The target is a DUF4345 domain-containing protein from leotiomyceta.

Target sequence: MSEYGSSQFLSRGLKIFAIFSMFTGTVDLITGHKLVIPESERALLPTPTLAFVDNQLRFLGAIWSGYGMILWWASNNLQARKVPLSLLGTAMVIAGIGRLTSGLTLGWTPSWLKIATAAELIVPPLIYLFGF

Starting minibinder sequence: SDEEEMQAAAEPIASAIADGLKEIAPGDNYKLAIPFVDGFLGMQRERLEEAQEALAEEPSEDYEEMERLAKFKIAILEKLKAKLQ

The predicted pose of the binder on its target:
């Protein structure tokens, strides 16, 4: 409908996040555990544990990349694709609840996990309320 | 009046959101939300202007509702921004 003014705020923000999602997801898919687990900590892990974590990180990376692709698609026509966008937002809130559970039971190391949790819980509801 | 009722309804909503942000993001980290509040304000002000321009040309129940909702969301966002500063 309109390309002018601040009406593009949400679309642009979601596209930037979609690029972040695709990029970081692809990195996890390609590198597995190697960027997430420092070399000093890898030496302390049994091989089966490291293999499980590596496998799950590559799976998550693939899913996270797909999330970004769908988010990019939805951000190009927010009104027509509101339902897919709502589903992506709901999934993000659920992810935030999962991160919150982990943080409350095992702590927030590294500290960016706490920031990610807060963003996943807060941003989708604000978009639901004020983005449309 | 409708304006007074709107402002009264906006206050508890803005307070609930501000309190939630301050609880989840301790210290001054909740202030990171301010640029997002400004972005949403811009969107809603644009929608308000669109509705008002359309209503100036002809009556429309759809644009009257659009105007009402935009005003309400702006009221909430302005109060929220004040509580985050």
């Amino acid at each position: 409908m309109s390309e002018y003014g601040s009406s593009q705020f949400l679309s642009r923000g979601l596209k930037i996040f979609a690029i972040f999602s695709m990029f970081t997801g692809t990195v996890d898919l390609i590198t597995g555990h190697k960027l997430v687990i420092p070399e000093s900590e890898r030496a302390l892990l049994p091989t089966p544990t490291l293999a499980f974590v590596d496998n799950q990180l590559r799976f998550l990376g693939a899913i996270w990349s797909g999330y970004g692709m769908i988010l990019w698609w939805a951000s190009n026509n927010l009104q027509a694709r509101k339902v897919p966008l709502s589903l992506l937002g709901t999934a993000m809130v659920i992810a935030g609840i999962g991160r919150l559970t982990s943080g409350l039971t095992l702590g927030w190391t590294p500290s960016w996990l706490k920031i990610a949790t807060a963003a996943e819980l807060i941003v989708p509801p604000l978009i639901y309320l004020f983005g449309f | 009046s409708d304006e007074e009722e709107m402002q009264a309804a906006a206050e508890p909503i803005a307070s609930a959101i501000a309190d939630g942000l301050k609880e989840i993001a301790p210290g001054d980290n909740y202030k990171l939300a301010i640029p997002f509040v400004d972005g949403f304000l811009g969107m809603q002000r644009e929608r308000l202007e669109e509705a008002q321009e359309a209503l100036a040309e002809e009556p429309s129940e759809d644009y009257e509702e659009m105007e009402r909702l935009a005003k309400f969301k702006i009221a909430i966002l302005e109060k929220l921004k004040a509580k985050l500063q």

All structures and binding outcomes described here were predicted by computer, and none was measured.

## Step 1: A33F

The mutation A33F, in helix 2 of the binder, was predicted to be tolerated, with essentially no change in binding. The alanine had made no steady contact with the target, and the phenylalanine only grazed target V123. So slight a contact apparently added little, and the starting design remained the incumbent.

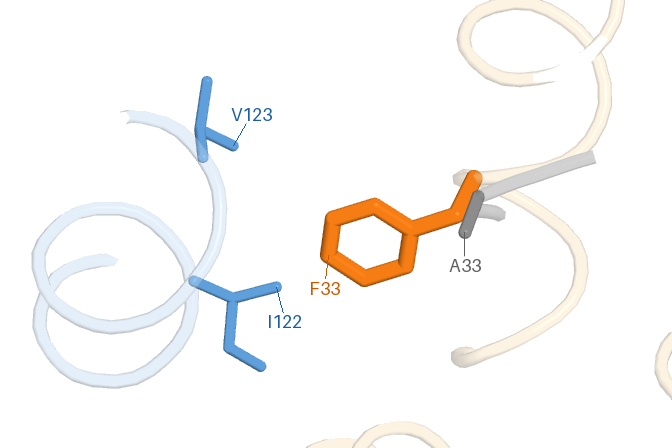
A33F beside target I122 and V123, with the old side chain in gray, the new one in orange and the target's residues in blue. Throughout, dashed lines are the polar contacts of just the one model drawn; a bond that most other predictions lack is treated as absent in the text.

## Step 2: L21M

With L21M in binder helix 1, predicted affinity rose sharply. The leucine had no lasting contact with the target, whereas the methionine packed against target I122. Two nearby binder residues also gained contacts, I24 with target L121 and P26 with target K114. Methionine is nonpolar like leucine but longer and unbranched, which probably let it reach the isoleucine and helped seat this end of the binder. The variant became the incumbent.

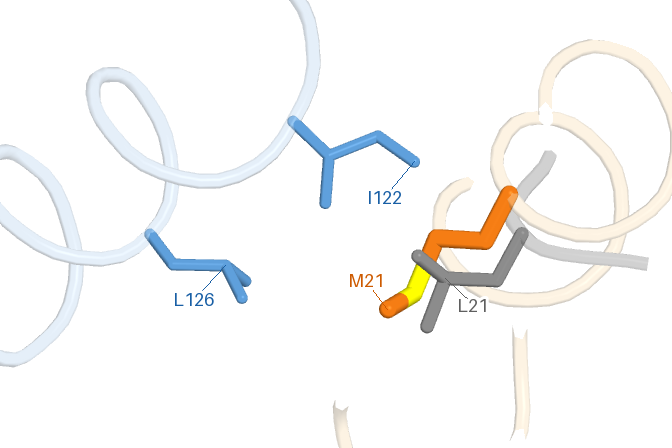
L21M with target residues I122 and L126.

## Step 3: G42K

The helix 2 variant G42K was predicted to bind worse. The glycine had lain in light contact with target G5, and the lysine found no steady partner. Binder E46 lost its hydrogen bond to the backbone of target S7, although binder F36 gained packing on target V123 and binder M43 on target S6. A long, charged side chain may have disturbed the fit against the target's N-terminal segment while contributing nothing itself. The incumbent was kept.

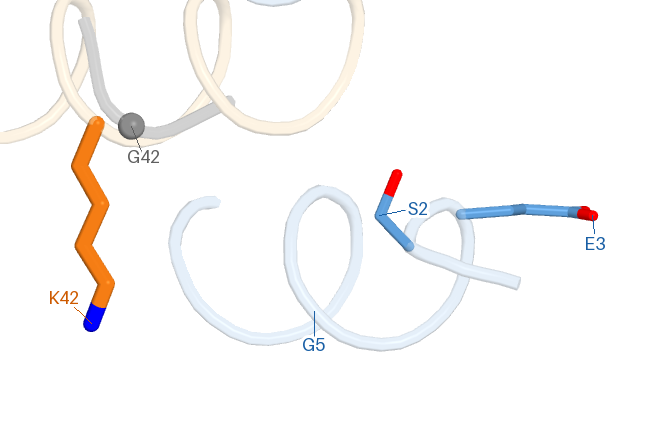
G42K near target S2, E3 and G5.

## Step 4: F40T

F40T, also in helix 2, was predicted to be severely damaging. In the incumbent, the phenylalanine packed against target F9, L126, I127, F130 and G131, a largely nonpolar patch where the two ends of the target sequence meet. With threonine, the binder could no longer be placed reliably on the target. A short, partly polar side chain presumably could not cover the surface that the ring had spanned, and F40 was retained.

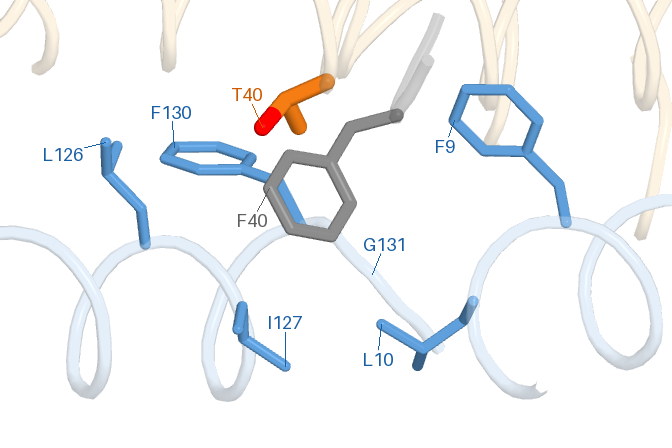
F40T among target F9, L10, L126, I127, F130 and G131.

## Step 5: M21V

Predicted affinity fell with M21V. The methionine's packing on target I122 disappeared, the valine made no steady contact in its place, and binder P26 lost touch with target K114. Both valine and the original leucine are hydrophobic, but both are branched and shorter than methionine, which suggests that reach mattered at this helix 1 position. M21 stayed in the incumbent.

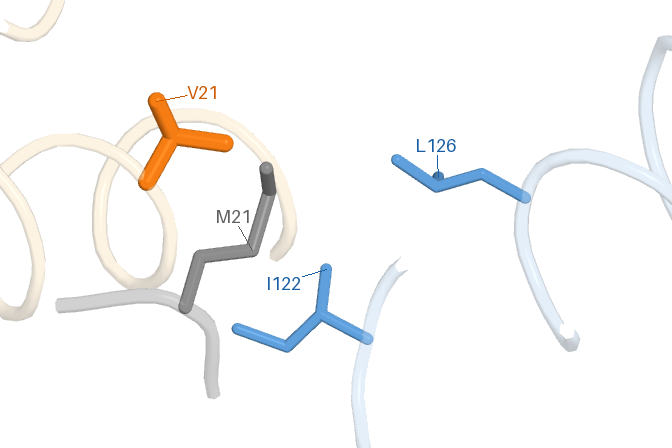
M21V alongside target I122 and L126.

## Step 6: F40W

The mutation F40W was predicted to destabilize the complex greatly. The close packing of phenylalanine among target F9, L126, I127, F130 and G131 gave way to a model in which the binder's position was uncertain. Tryptophan preserved aromatic character, but its larger double ring may not have fitted the space. Together with the threonine result, this pointed to a site with narrow limits on size and shape. The mutation was discarded.

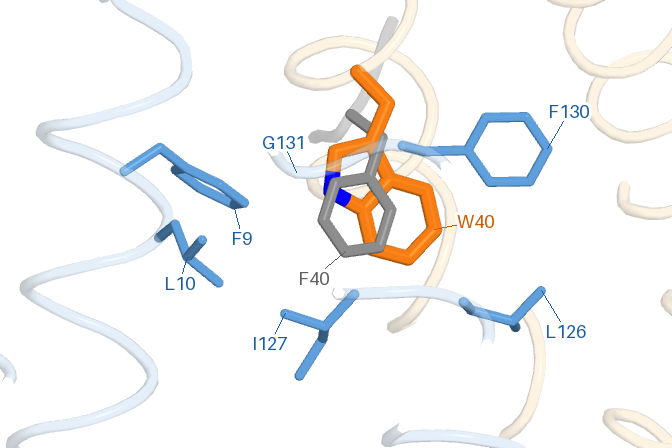
F40W in relation to target F9, L10, L126, I127, F130 and G131.

## Step 7: A33F

A33F, made this time on the incumbent carrying L21M, was predicted to be advantageous. Where the alanine had no steady contact, the ring now packed on target A118, I122 and V123, a nonpolar face of a target helix. Elsewhere in binder helix 2, F36 gained contact with target V123, M43 with target S6 and E46 with target G5.

The same mutation had been neutral in step 1, and the two backgrounds differed only at position 21. Since binder M21 and F33 both touched target I122, the methionine may have positioned the binder so that the ring could engage fully. L21M/A33F became the incumbent.

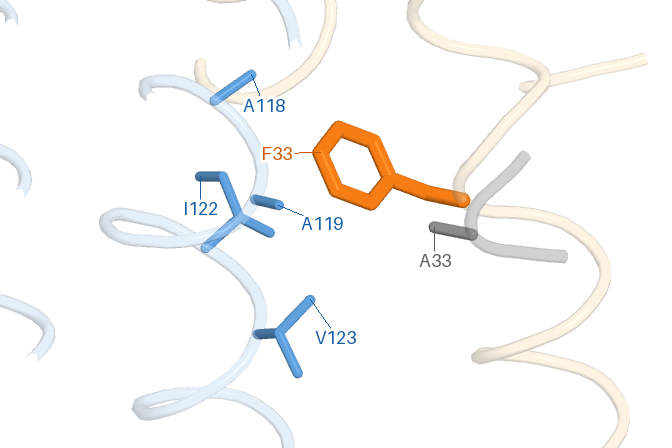
A33F with target A118, A119, I122 and V123.

## Step 8: Q44D

Q44D in helix 2 caused a steep fall in predicted affinity. The glutamine had formed hydrogen bonds to the backbone of target F130 and F132, whereas the aspartate variant yielded no dependable binding arrangement. Aspartate is shorter and, unlike glutamine, cannot normally donate a hydrogen bond through its side chain. Its negative charge might also be unwelcome near the carbonyl oxygens at the end of the target chain. The incumbent kept Q44.

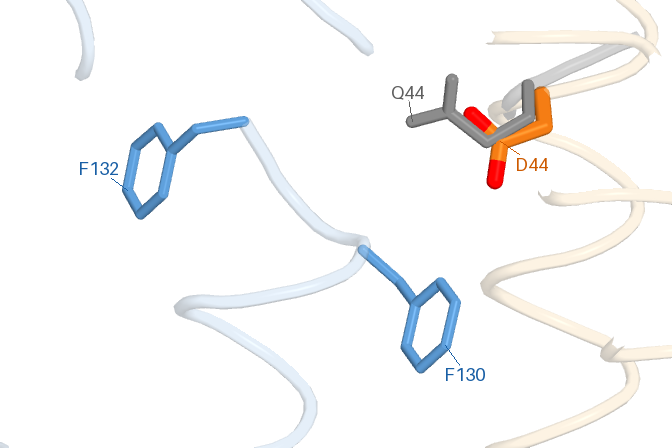
Q44D next to target F130 and F132.

## Step 9: M43Y

The variant M43Y was predicted to bind much worse. This helix 2 methionine had packed on target S6, S7, F9, L10 and G131. The tyrosine kept S7 and G131, added packing on target F132 and formed a hydrogen bond to the G131 backbone, but it gave up S6, F9 and L10. Binder E46 also lost contact with target G5. The rigid ring seemingly could not follow the flexible methionine into the nonpolar surface at F9 and L10, and the new hydrogen bond did not compensate. M43 was retained.

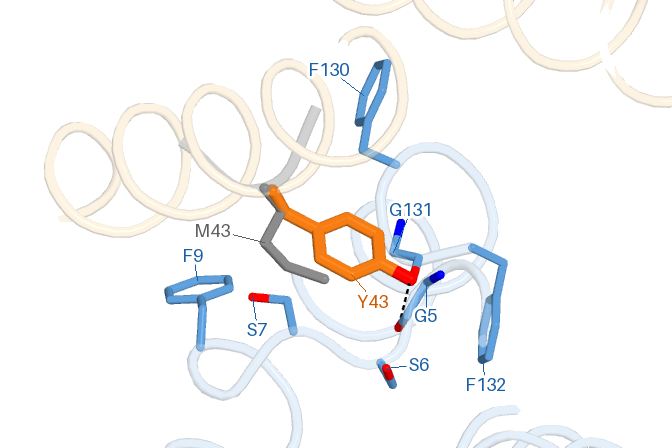
M43Y with target G5, S6, S7, F9, F130, G131 and F132.

## Step 10: F40M

F40M was predicted to be strongly destabilizing to the complex. The methionine still reached target F9 and F130 but lost the phenylalanine's contacts with L126, I127 and G131. Binder F36 picked up target F9, L126 and I127, while binder M21 lost a contact with target L126 and binder E46 lost target G5. The added packing by F36 did not rescue the design. With a smaller, a larger and a flexible replacement all predicted to be damaging, the site appeared to suit the flat ring of phenylalanine specifically, and the incumbent stood.

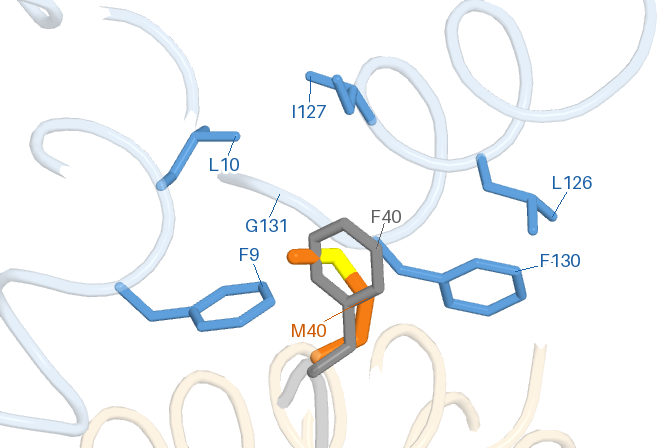
F40M surrounded by target F9, L10, L126, I127, F130 and G131.

## Step 11: L77W

In binder helix 3, L77W lowered predicted affinity by a wide margin. The leucine had packed on target F130, a residue also contacted by binder I17, F40, K73 and I76. With tryptophan, the modelled complex did not settle into a trustworthy arrangement. The bulky ring may have crowded this enclosure, which drew on all three binder helices. The mutation was not carried forward.

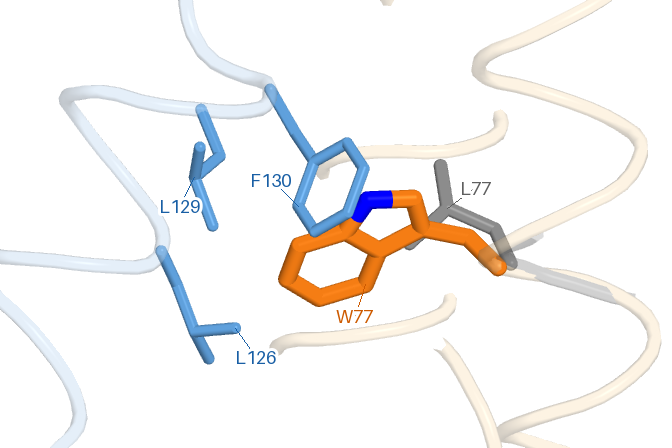
L77W near target L126, L129 and F130, with the variant laid onto the earlier design's pose.

## Step 12: M66Q

Predicted binding was about the same after M66Q in helix 3. Neither the methionine nor the glutamine made steady contact with the target, which probably explains why a polar replacement was accommodated. The contacts of binder M43 with target S6 and binder E46 with target G5 lapsed, suggesting that they contributed little. With no clear gain, the incumbent was left unchanged.

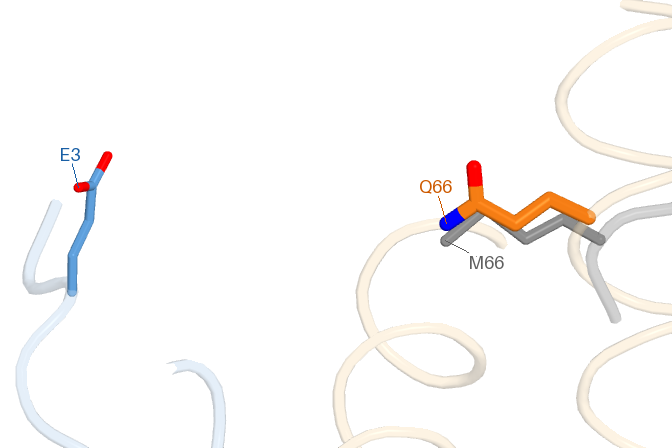
M66Q and target residue E3.

## Step 13: L77T

L77T was predicted to be highly damaging. The leucine had rested against target F130, and the threonine variant had no well-defined placement on the target. Threonine is smaller, more polar and less favorable in a helix, so it may have left a gap beside the aromatic ring or loosened the binder's own packing. The incumbent retained L77.

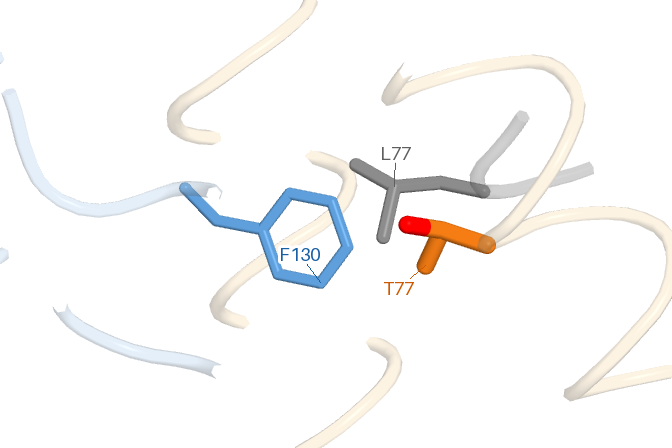
L77T beside target F130.

## Step 14: L77M

The more conservative mutation L77M was also predicted to bind far worse. Once the leucine that packed on target F130 was replaced, the binder's position again became uncertain. Methionine is hydrophobic and similar in volume, so neither bulk nor polarity alone could account for all three results at this position. The branched shape of leucine was the likelier requirement, although no reliable structure of these variants was available to show why. L77M was dropped.

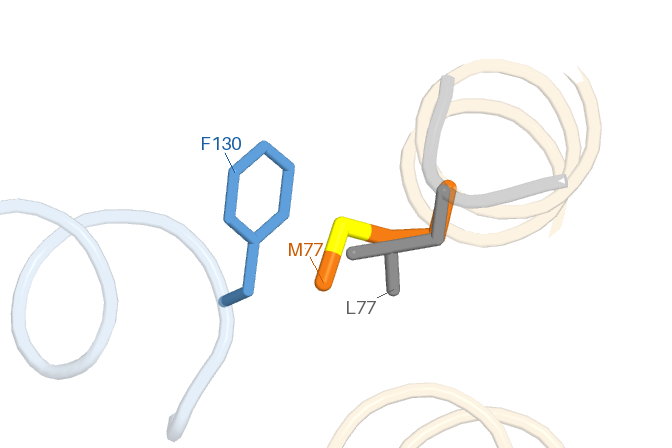
L77M shown with target F130.

## Step 15: G39L

Predicted affinity fell markedly with G39L in helix 2. The glycine had only brushed target F9. The leucine packed against it directly, but binder F40 and M43 both lost their contacts with F9, and binder E46 lost target G5. The added side chain appeared to displace better-placed neighbors, implying that glycine was useful for the room it left. The incumbent kept G39.

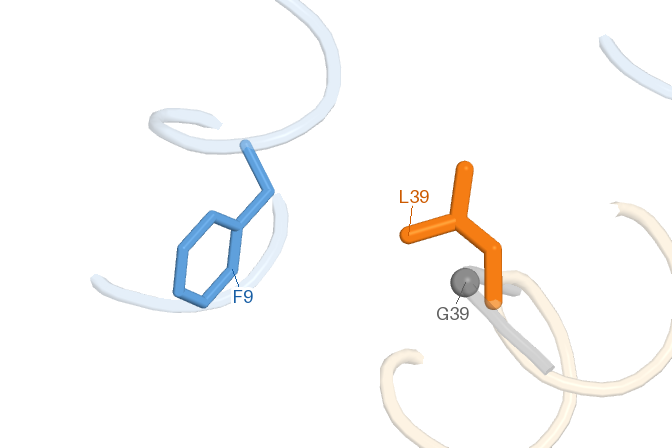
G39L against target F9.

## Step 16: N29L

The mutation N29L, early in helix 2, was predicted to stabilize the complex. The asparagine had no steady target contact, while the leucine packed on target K114. Although lysine ends in a charge, its hydrocarbon stem offers a nonpolar surface, and the leucine probably used it to extend the edge of the interface. Binder M21 lost its contact with target L126, but the net prediction was favorable, and L21M/N29L/A33F became the incumbent.

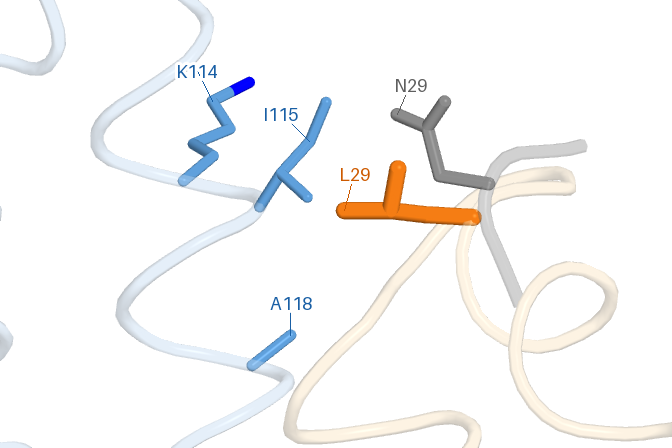
N29L with target K114, I115 and A118.

## Step 17: A25K

A25K, in the loop between binder helices 1 and 2, was predicted to be very damaging. The alanine had sat lightly against target A118 and I122, whereas the lysine made only glancing contact with target K114. Binder M21 regained target L126, but binder I24 lost target L121, L32 lost target I115 and F33 lost target A119. A long, charged side chain probably fitted poorly against this nonpolar face, and repulsion from K114 may have contributed. The mutation was rejected.

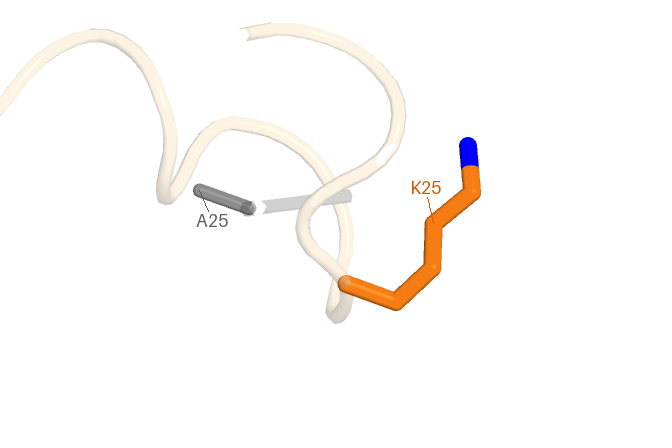
A25K with the old binder laid onto the new pose, where no target residue is close enough to be drawn.

## The final design

The best design was L21M/N29L/A33F. It was predicted to bind far better than the starting minibinder, and its interface was modelled with confidence.

Final sequence: SDEEEMQAAAEPIASAIADGMKEIAPGDLYKLFIPFVDGFLGMQRERLEEAQEALAEEPSEDYEEMERLAKFKIAILEKLKAKLQ

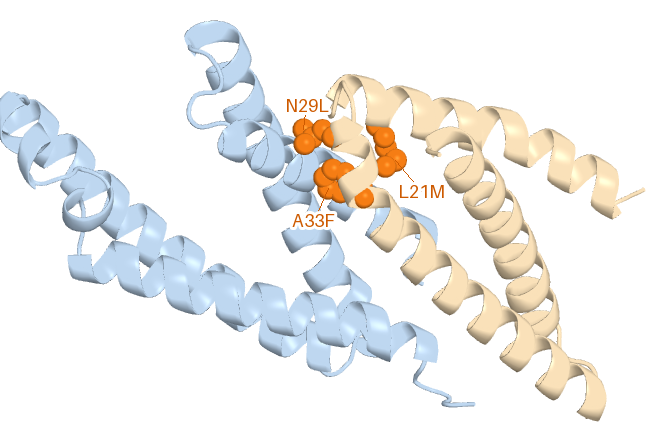
The whole final complex, with the target in pale blue, the binder in pale orange and the side chains that differ from the start as orange spheres.

## What the predictions favored

The predictions favored preserving a closely fitted core around target F9, L10 and L126 to F132. This called for phenylalanine at binder position 40, a flexible methionine at 43 and leucine at 77, with binder I17, K73 and I76 completing the packing around target F130. Glutamine at 44 supplied hydrogen bonds to the target's terminal backbone, as did binder R47 and K73, which were not varied. Every replacement tried at 40, 43, 44 and 77 was predicted to be strongly damaging, even the chemically similar ones.

The predicted gains came from adding nonpolar contact along the target helix from K114 to V123. The favored binder residues were a long, unbranched methionine at 21, leucine at 29 and phenylalanine at 33, the last helping only once M21 was present. The predictions argued against shortening residue 21, adding bulk at G39, or placing lysine at A25 or G42, where small residues appeared to let the two proteins approach closely.